# Mutating a minibinder against gamma-glutamylcyclotransferase

The target is gamma-glutamylcyclotransferase from Gammaproteobacteria.

Target sequence: MNSLFVYGSLAPGQSNQHLLAELPGSWQPAHVQGRLEQLSRGAAKGYLAIELDDKADEVPGLLFCSKALAGFWPRLDAFEGVAYRRVLTSARLENGSQVEAYVYEINRR

Starting binder sequence: MSEEKKEIKRYRKSFKRLAKLFRKLNKVAEETKGESSELLIEAAFKMLKELSKNKEERKEAYSVVRSYMRGVLINRGDEEGLKEFEKKFKKFAQ

Modelled complex:
């Protein structure tokens, strides 16, 4: 499955995820457990980032599913840059289902 | 309240609004399965019009609606509907 949990991209000045507009796919509301923070330095200063934590409250976003992601991950990784890292997580759909999805989490290095 | 907390609260509020609009669009997509895509395209532009009322969400939200509509119309094999949507979308988003 090629799935991406998309967050932060819905806020003004916070998203460069217009690249996903090139890809046909399904979109639906979803949540992951974690905490949002606003990055304080670097090229991504001002953008939101999630730190995943299965003991934290839920962060809302959209689950994007597309077979086209299979060839697109390197472009997304390069676009998001070093401030983020792509990891697998569990996303909760509105019907209560849990599905696996990638997410761009804060990279603490 | 810190600027960080204000931005996070703004995001959560924007998501609630966007989620409501996607639920409506998804419902129309389900209800029109196997039919003409005219009503679905109309619903998509009603959603885009609502999103245009908030300049802060405009650009990114438009891309998500386009990705969604491309996915549905391609899956239906509706080449004419896809052409119509893309043409109207390009004009609307300018």
């Amino acid at each position: 499955m090629n799935s991406l949990f998309v967050y932060g991209s819905l806020a003004p000045g916070q998203s460069n995820q217009h690249l996903l507009a090139e890809l046909p796919g399904s979109w639906q509301p979803a949540h992951v457990q974690g905490r949002l923070e606003q990055l304080s330095r670097g090229a991504a200063k001002g953008y939101l980032a999630i730190e995943l934590d299965d003991k934290a409250d839920e962060v809302p976003g959209l689950l994007f599913c597309s077979k086209a992601l299979a060839g697109f991950w390197p472009r997304l990784d390069a676009f998001e840059g070093v401030a983020y890292r792509r990891v697998l997580t569990s996303a909760r759909l509105e019907n209560g289902s849990q599905v696996e999805a990638y997410v761009y989490e804060i990279n603490r290095r | 309240m810190s600027e960080e907390k204000k931005e996070i609260k703004r995001y959560r509020k924007s998501f609630k609004r966007l989620a409501k609009l996607f639920r409506k669009l998804n419902k129309v997509a389900e209800e029109t399965k196997g039919e003409s895509s005219e009503l679905l395209i109309e619903a998509a532009f009603k959603m885009l019009k609502e999103l245009s009322k908030n300049k802060e969400e405009r650009k990114e939200a438009y891309s998500v609606v386009r990705s969604y509509m491309r996915g549905v119309l391609i899956n239906r094999g509706d080449e004419e509907g896809l052409k119509e949507f893309e043409k109207k979308f390009k004009k609307f988003a300018q």

All structures and binding effects here are computed predictions, not experimental findings.

## p.Glu7Trp

Q: Does p.Glu7Trp, in binder helix 1, hurt binding?

A: Yes, it hurts predicted binding, so the starting design remains the reference, the best design so far and the basis of each candidate. Glu7 touches target Leu48, and tryptophan adds target Leu36 and Gln38. However, binder Glu4 loses its hold on target Glu37 and Gln38, suggesting that the bulky ring displaces a useful neighbour.

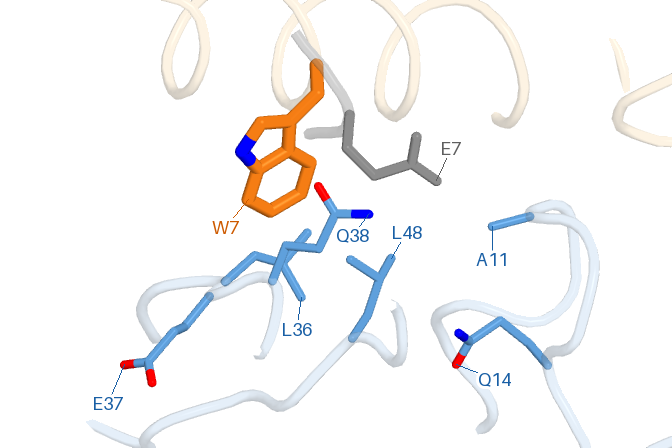
p.Glu7Trp, with the old side chain gray, the new one orange, and target residues including Leu36, Gln38 and Leu48 blue. The close-ups each come from a single predicted structure, whose polar contacts are dashed; the text goes by what most predictions agree on, which may be fewer bonds.

## p.Glu4Asp/p.Glu7Gln

Q: Does p.Glu4Asp/p.Glu7Gln improve complementarity with the target?

A: No, modelled binding worsens. Gln7 gains hydrogen bonds to target Gln38 and Gly46, but the shorter Asp4 gives up target Glu37 and the bond to Gln38's backbone. Lost reach may outweigh the gains, though the two effects cannot be separated.

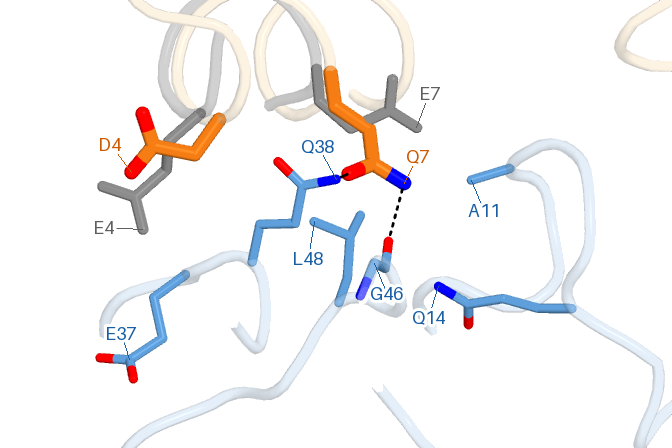
p.Glu4Asp/p.Glu7Gln beside target Glu37, Gln38, Gly46 and Leu48.

## p.Tyr11Arg/p.Glu60Asn

Q: A quick one: does p.Tyr11Arg/p.Glu60Asn make the binder bind better?

A: No, it is predicted to bind worse. Tyr11, in helix 1, nestles among target Tyr7, Gly8, Leu36, Leu48 and Pro60, hydrogen bonding to Pro60's backbone. Arginine keeps only Leu48 and turns to target Gln14. In helix 3, Asn60 bonds to target Gln17, apparently too little to repay leaving that largely nonpolar site.

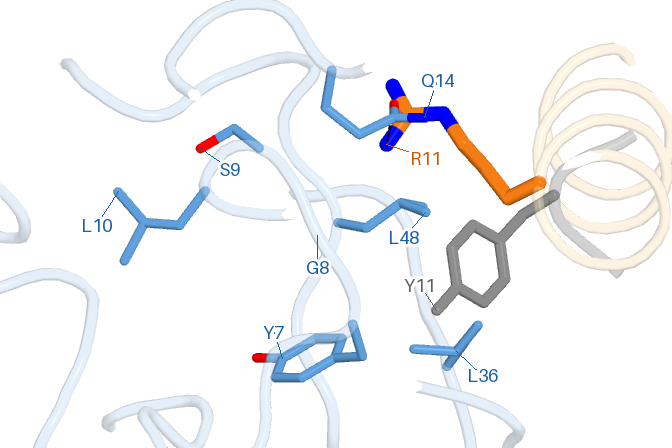
p.Tyr11Arg beside target Tyr7, Gln14, Leu36 and Leu48.

## p.Glu4Gln

Q: Relative to the reference, would p.Glu4Gln be expected to raise or lower binding?

A: Lower it, most likely. Gln4 preserves glutamate's contacts with target Glu37 and Gln38, so local contacts do not explain the result. Farther away, binder Val64 leaves target Trp27, and binder Ser67 loses hydrogen bonds to target Leu23 and Trp27.

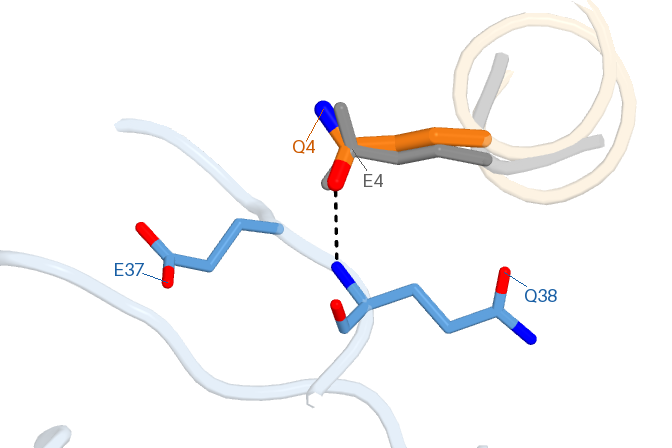
p.Glu4Gln beside target Glu37 and Gln38.

## p.Arg12Ala/p.Arg23Pro

Q: Does the p.Arg12Ala/p.Arg23Pro candidate bind more tightly than the reference?

A: No, far less tightly by prediction, and it cannot be placed reliably on the target. In the reference, Arg12 bonds to the backbone of target Glu58 and rests against Pro60, while Arg23 forms a salt bridge with target Glu94. Alanine lacks that reach and proline may disrupt helix 1; either could be responsible.

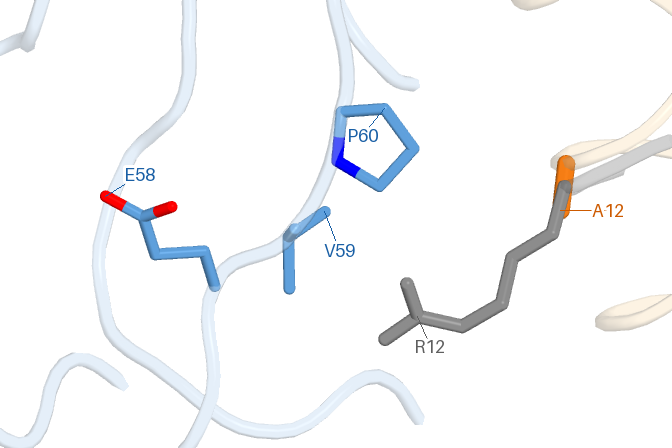
p.Arg12Ala beside target Glu58, Val59 and Pro60.

## p.Tyr68Asp

Q: How would you describe the impact of p.Tyr68Asp on binding?

A: Positive, according to the prediction, and this candidate becomes the reference. Tyr68, in helix 3, simply leans on target Trp27. Aspartate keeps that contact and adds a hydrogen bond to Trp27's backbone. A short carboxylate is a good acceptor for an exposed amide, which plausibly helps in this setting.

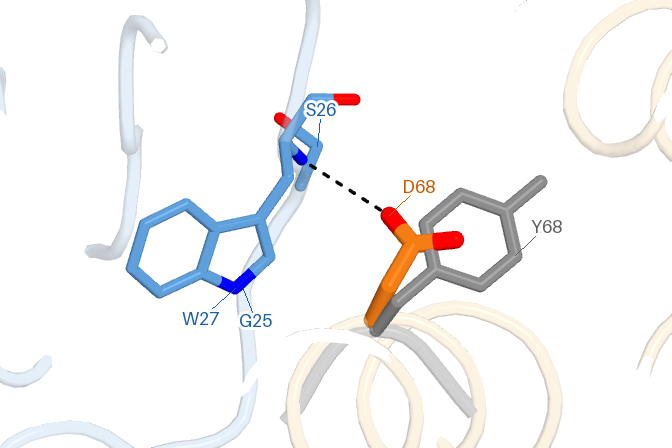
p.Tyr68Asp beside target Gly25, Ser26 and Trp27.

## p.Phe15Met/p.Arg70Leu

Q: Does p.Phe15Met/p.Arg70Leu hurt binding?

A: No, it helps predicted binding, and both mutations are carried forward. In helix 1, flexible Met15 keeps target Pro60 and Gly61 while trading Pro29 for Leu62. In helix 3, Leu70 settles against target Pro24, which arginine only grazes. Both seem suited to these nonpolar surfaces, but neither can be credited alone.

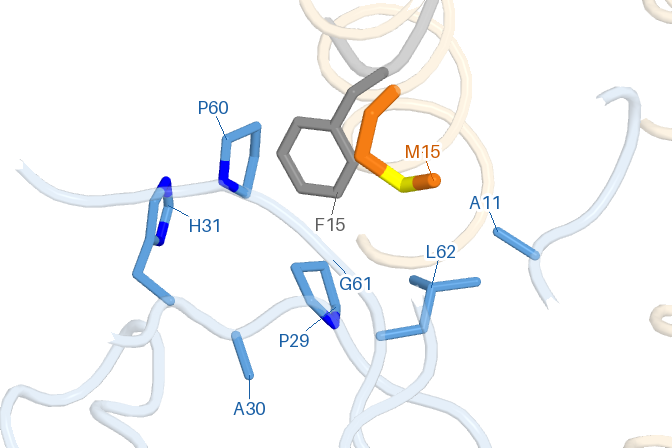
p.Phe15Met beside target Pro29, Pro60, Gly61 and Leu62.

## p.Glu7Lys

Q: Does p.Glu7Lys improve complementarity at the interface?

A: No, computed binding is essentially unchanged, and the reference stays. Lysine lies against target Gln38 and Leu48 just as glutamate does. Since reversing the charge matters so little, the contact probably depends on the flexible carbon chain they share.

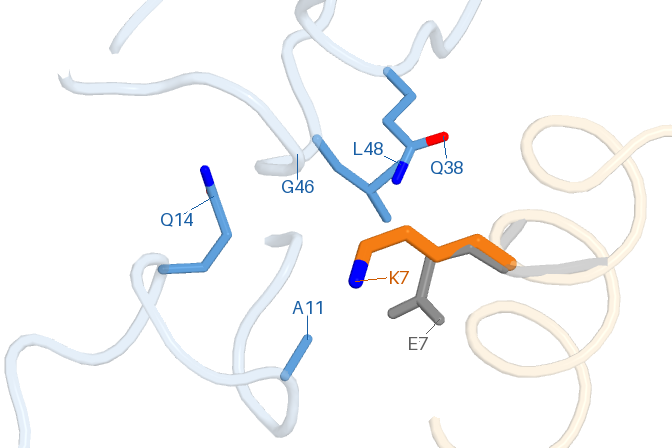
p.Glu7Lys beside target Gln38 and Leu48.

## p.Glu60Tyr/p.Ser63Phe

Q: Quickly now: does p.Glu60Tyr/p.Ser63Phe make for better binding?

A: No, predicted binding goes down. Glu60 only skims the target, whereas Tyr60 reaches target Leu10. Phe63 keeps serine's contact with target Ala21 and adds Gln17. These gains leave the decline unexplained: touching more of the target does not guarantee a better design.

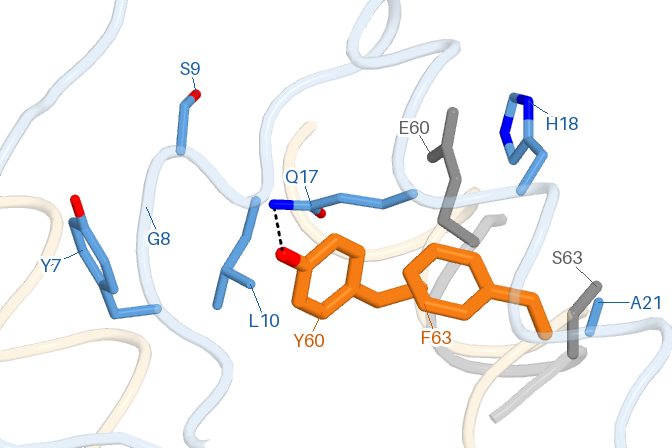
p.Glu60Tyr/p.Ser63Phe beside target Leu10, Gln17 and Ala21.

## p.Tyr11Asp/p.Glu60Leu

Q: Would p.Tyr11Asp/p.Glu60Leu be expected to raise or lower binding?

A: Lower it greatly, most likely, and no dependable bound arrangement emerges. Aspartate removes the ring that meets target Tyr7, Leu36, Leu48 and Pro60, offering a charge that would be costly to bury. That is a plausible cause, although Leu60 arrives with it.

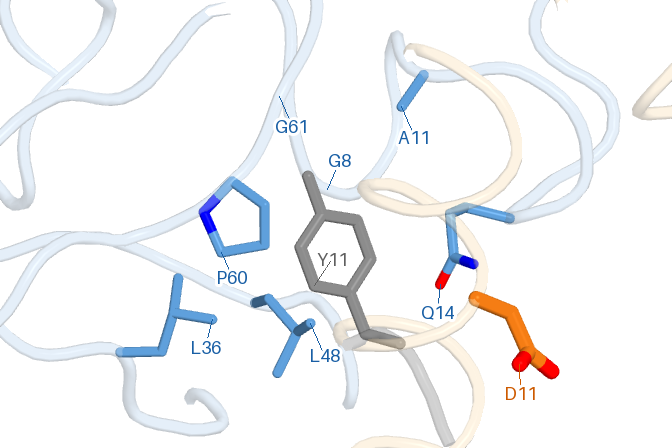
p.Tyr11Asp, overlaid on the reference pose, beside target Leu36, Leu48 and Pro60.

## p.Arg23Glu

Q: Does the p.Arg23Glu candidate bind more tightly than the reference?

A: No, about as tightly in the model, so Arg23 stays. The salt bridge with target Glu94 disappears, and Glu23 touches target Pro29 and Glu94, putting like charges close together. The bridge therefore seems to contribute little, perhaps because water screens it.

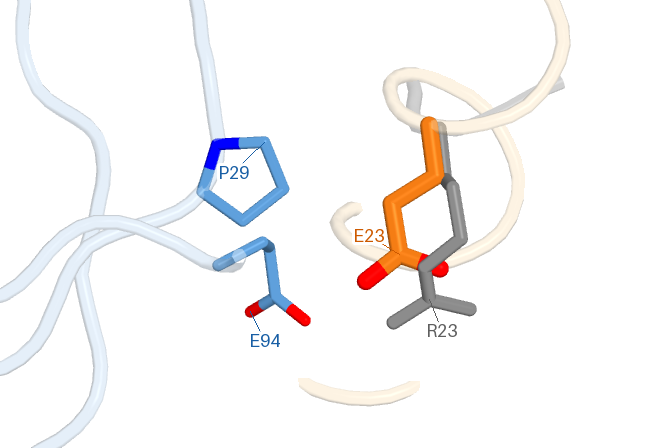
p.Arg23Glu beside target Pro29 and Glu94.

## p.Glu7Lys/p.Glu60Leu

Q: How would you describe the impact of p.Glu7Lys/p.Glu60Leu?

A: Negligible for predicted binding, and neither mutation is kept. Lys7 again preserves glutamate's contacts, while Leu60 replaces a glancing touch with packing against target Leu10 and Gln17. Since Leu60 is tolerated here, Asp11 is the likely cause of the large loss with p.Tyr11Asp/p.Glu60Leu.

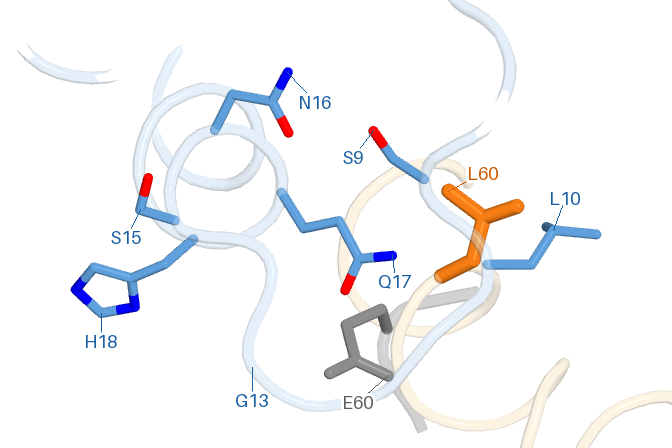
p.Glu60Leu beside target Leu10 and Gln17.

## p.Glu60Thr/p.Ser67Leu

Q: Does p.Glu60Thr/p.Ser67Leu hurt binding?

A: Yes, it hurts modelled binding. Thr60 hardly reaches the target. Ser67, in helix 3, hydrogen bonds to target Trp27 and the backbones of Leu23 and Gly25. Leucine exchanges those bonds for packing against target Pro12, Ala21 and Trp27, while binder Val64 and Asp68 lose Trp27. This site probably prefers a small polar side chain.

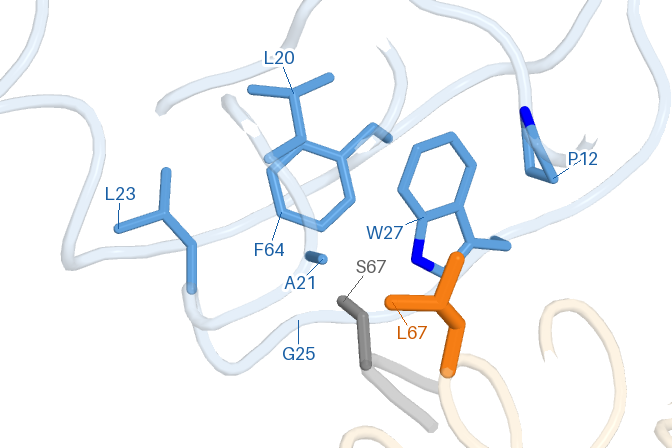
p.Ser67Leu beside target Pro12, Ala21, Leu23, Gly25 and Trp27.

## p.Glu4Asn/p.Tyr11Trp

Q: Does p.Glu4Asn/p.Tyr11Trp improve complementarity with the target?

A: No, predicted binding worsens sharply. Trp11 occupies much of tyrosine's site, but bonds to the backbone of target Tyr7 instead of Pro60. Asn4 loses target Glu37 and the bond to Gln38's backbone. Binder Glu7 and Arg12 also lose packing, perhaps disturbed by the larger ring, though either mutation may contribute.

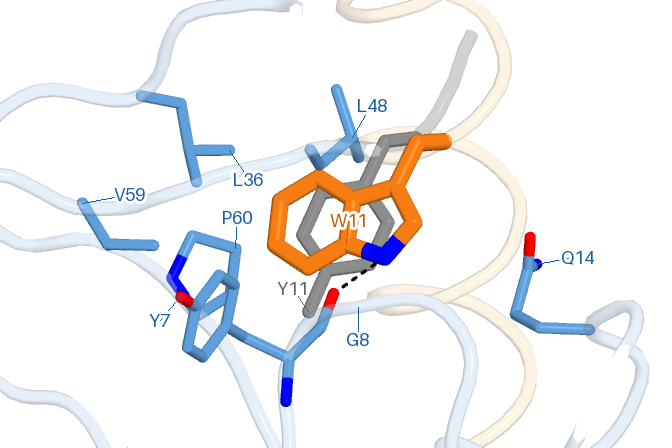
p.Tyr11Trp beside target Tyr7, Leu36, Leu48, Val59 and Pro60.

## p.Glu4Phe/p.Arg23Phe

Q: Another quick one: does p.Glu4Phe/p.Arg23Phe make the binder bind better?

A: No, it is expected to bind worse. Phe4 spreads across target Leu36, Glu37, Gln38 and Leu48, but loses the hydrogen bond to Gln38's backbone. Phe23 gives up the salt bridge and finds no lasting partner. As that bridge appears dispensable, suspicion leans toward position 4, without proof.

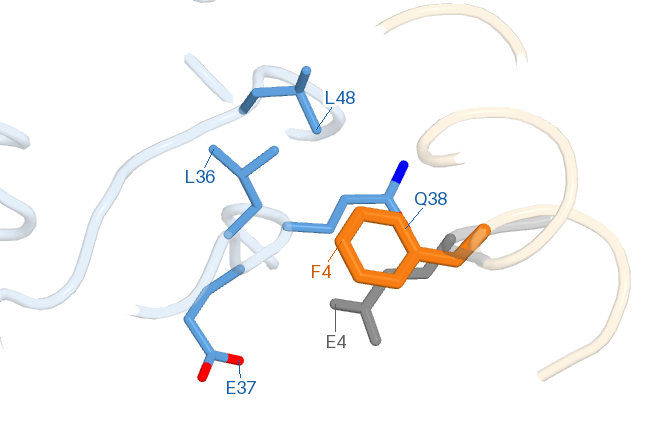
p.Glu4Phe beside target Leu36, Glu37, Gln38 and Leu48.

## p.Asp68Phe

Q: Relative to the reference, would p.Asp68Phe be expected to raise or lower binding?

A: Lower it by a wide margin, most likely. Phenylalanine loses aspartate's bond and packing with target Trp27, and the binder shifts. Binder Val64 also leaves Trp27, and binder Ser67 loses its bonds to target Leu23 and Gly25. A ring with no polar group apparently unsettles this whole patch.

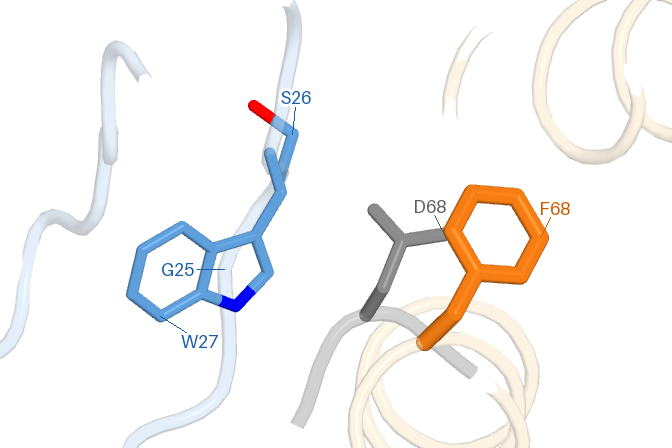
p.Asp68Phe beside target Gly25, Ser26 and Trp27.

## p.Phe22Met/p.Phe89Tyr

Q: Does the p.Phe22Met/p.Phe89Tyr candidate bind more tightly than the reference?

A: Yes, more tightly by prediction, and it becomes the reference. In helix 1, Met22 merely brushes target Trp27 and Leu62, against which phenylalanine rests, while binder Val64 gains contact with Leu62. Position 89, in helix 4, has no stable target contact before or after. The contacts explain little; either mutation might adjust how the helices fit together.

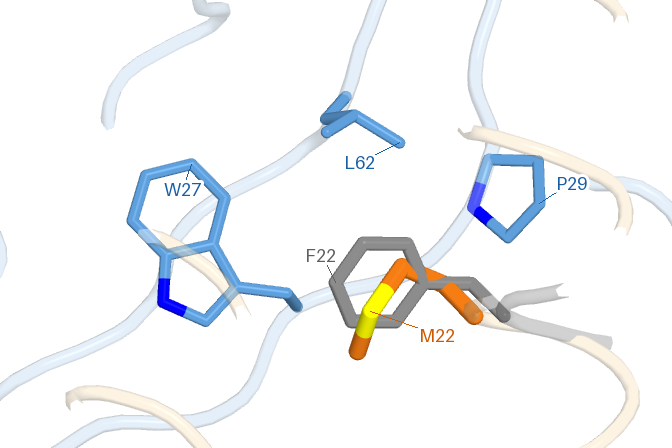
p.Phe22Met beside target Trp27, Pro29 and Leu62.

## p.Asp68Tyr

Q: How would you describe the impact of p.Asp68Tyr on binding?

A: Negligible in the model, so Asp68 stays. Tyrosine loses the backbone bond to target Trp27 but still rests against that residue. Aspartate's earlier advantage may thus depend on the surrounding sequence. Tyrosine's hydroxyl might explain why it fares better than phenylalanine, though the two are tried in different references.

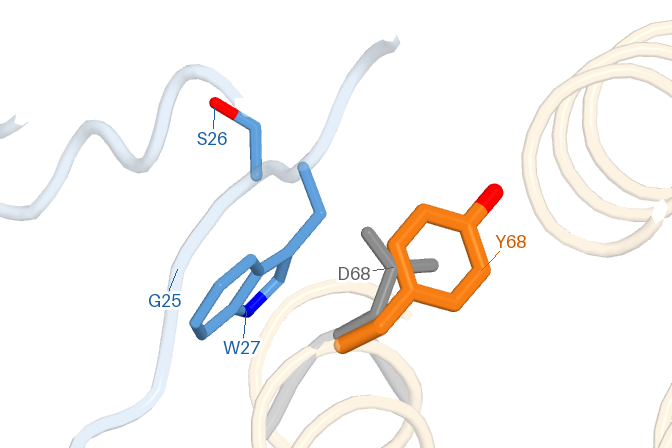
p.Asp68Tyr beside target Gly25, Ser26 and Trp27.

## p.Arg66Ala/p.Ser67His

Q: Does p.Arg66Ala/p.Ser67His hurt binding?

A: Yes, predicted binding suffers badly, and the reference stands. Ala66 loses arginine's bond to the backbone of target Ala21. His67 still touches target Ala21 and Trp27 but makes none of serine's hydrogen bonds, and binder Asn26 and Asp68 lose theirs to Trp27's backbone. Extra packing by binder Met22 apparently cannot replace this network.

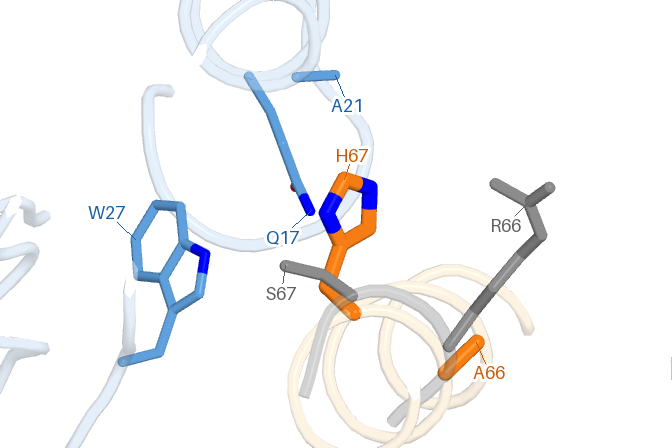
p.Arg66Ala/p.Ser67His, with the old binder overlaid on the new pose, beside target Gln17, Ala21 and Trp27.

## What this target wants from a binder

The best design carries p.Phe15Met/p.Phe22Met/p.Tyr68Asp/p.Arg70Leu/p.Phe89Tyr. It is predicted to bind far better than the start, with a confidently modelled interface.

Final binder sequence: MSEEKKEIKRYRKSMKRLAKLMRKLNKVAEETKGESSELLIEAAFKMLKELSKNKEERKEAYSVVRSDMLGVLINRGDEEGLKEFEKKYKKFAQ

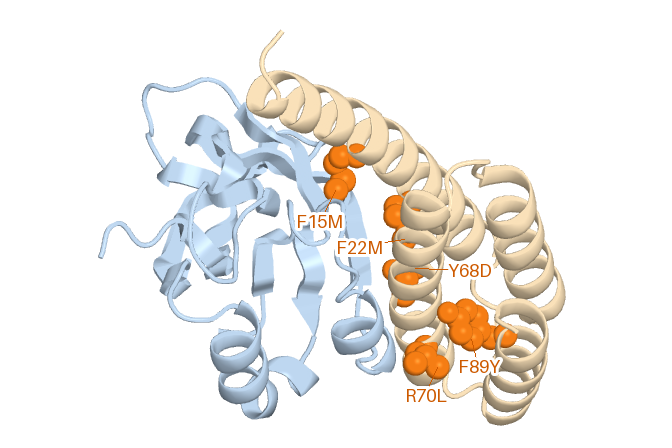
The final complex, with the target pale blue, the binder pale orange and side chains that differ from the start as orange spheres.

The predictions favor two helices that combine nonpolar packing with hydrogen bonds to the target's backbone. On binder helix 1, that means tyrosine at 11 among target Leu36, Leu48 and Pro60, with glutamate at 4 and probably arginine at 12 reaching target Gln38 and Glu58. On helix 3, they favor small, polar Ser67 beside target Leu23, Gly25 and Trp27, flanked by binder Arg66 and Asp68, although tyrosine serves about as well at 68 in the final design.

They also favor binder Met15 with Leu70, covering nonpolar patches at target Pro60 and Pro24, and binder Met22 with Tyr89, each supported only as a pair. Binder positions 7 and 23 tolerate charge reversal, and 60 tolerates leucine.

The predictions argue against tryptophan at 7, phenylalanine at 68, paired aromatics at 60 and 63, and probably proline within helix 1. Every candidate that replaces binder Glu4, Tyr11 or Ser67 fares worse, even when it gains other contacts.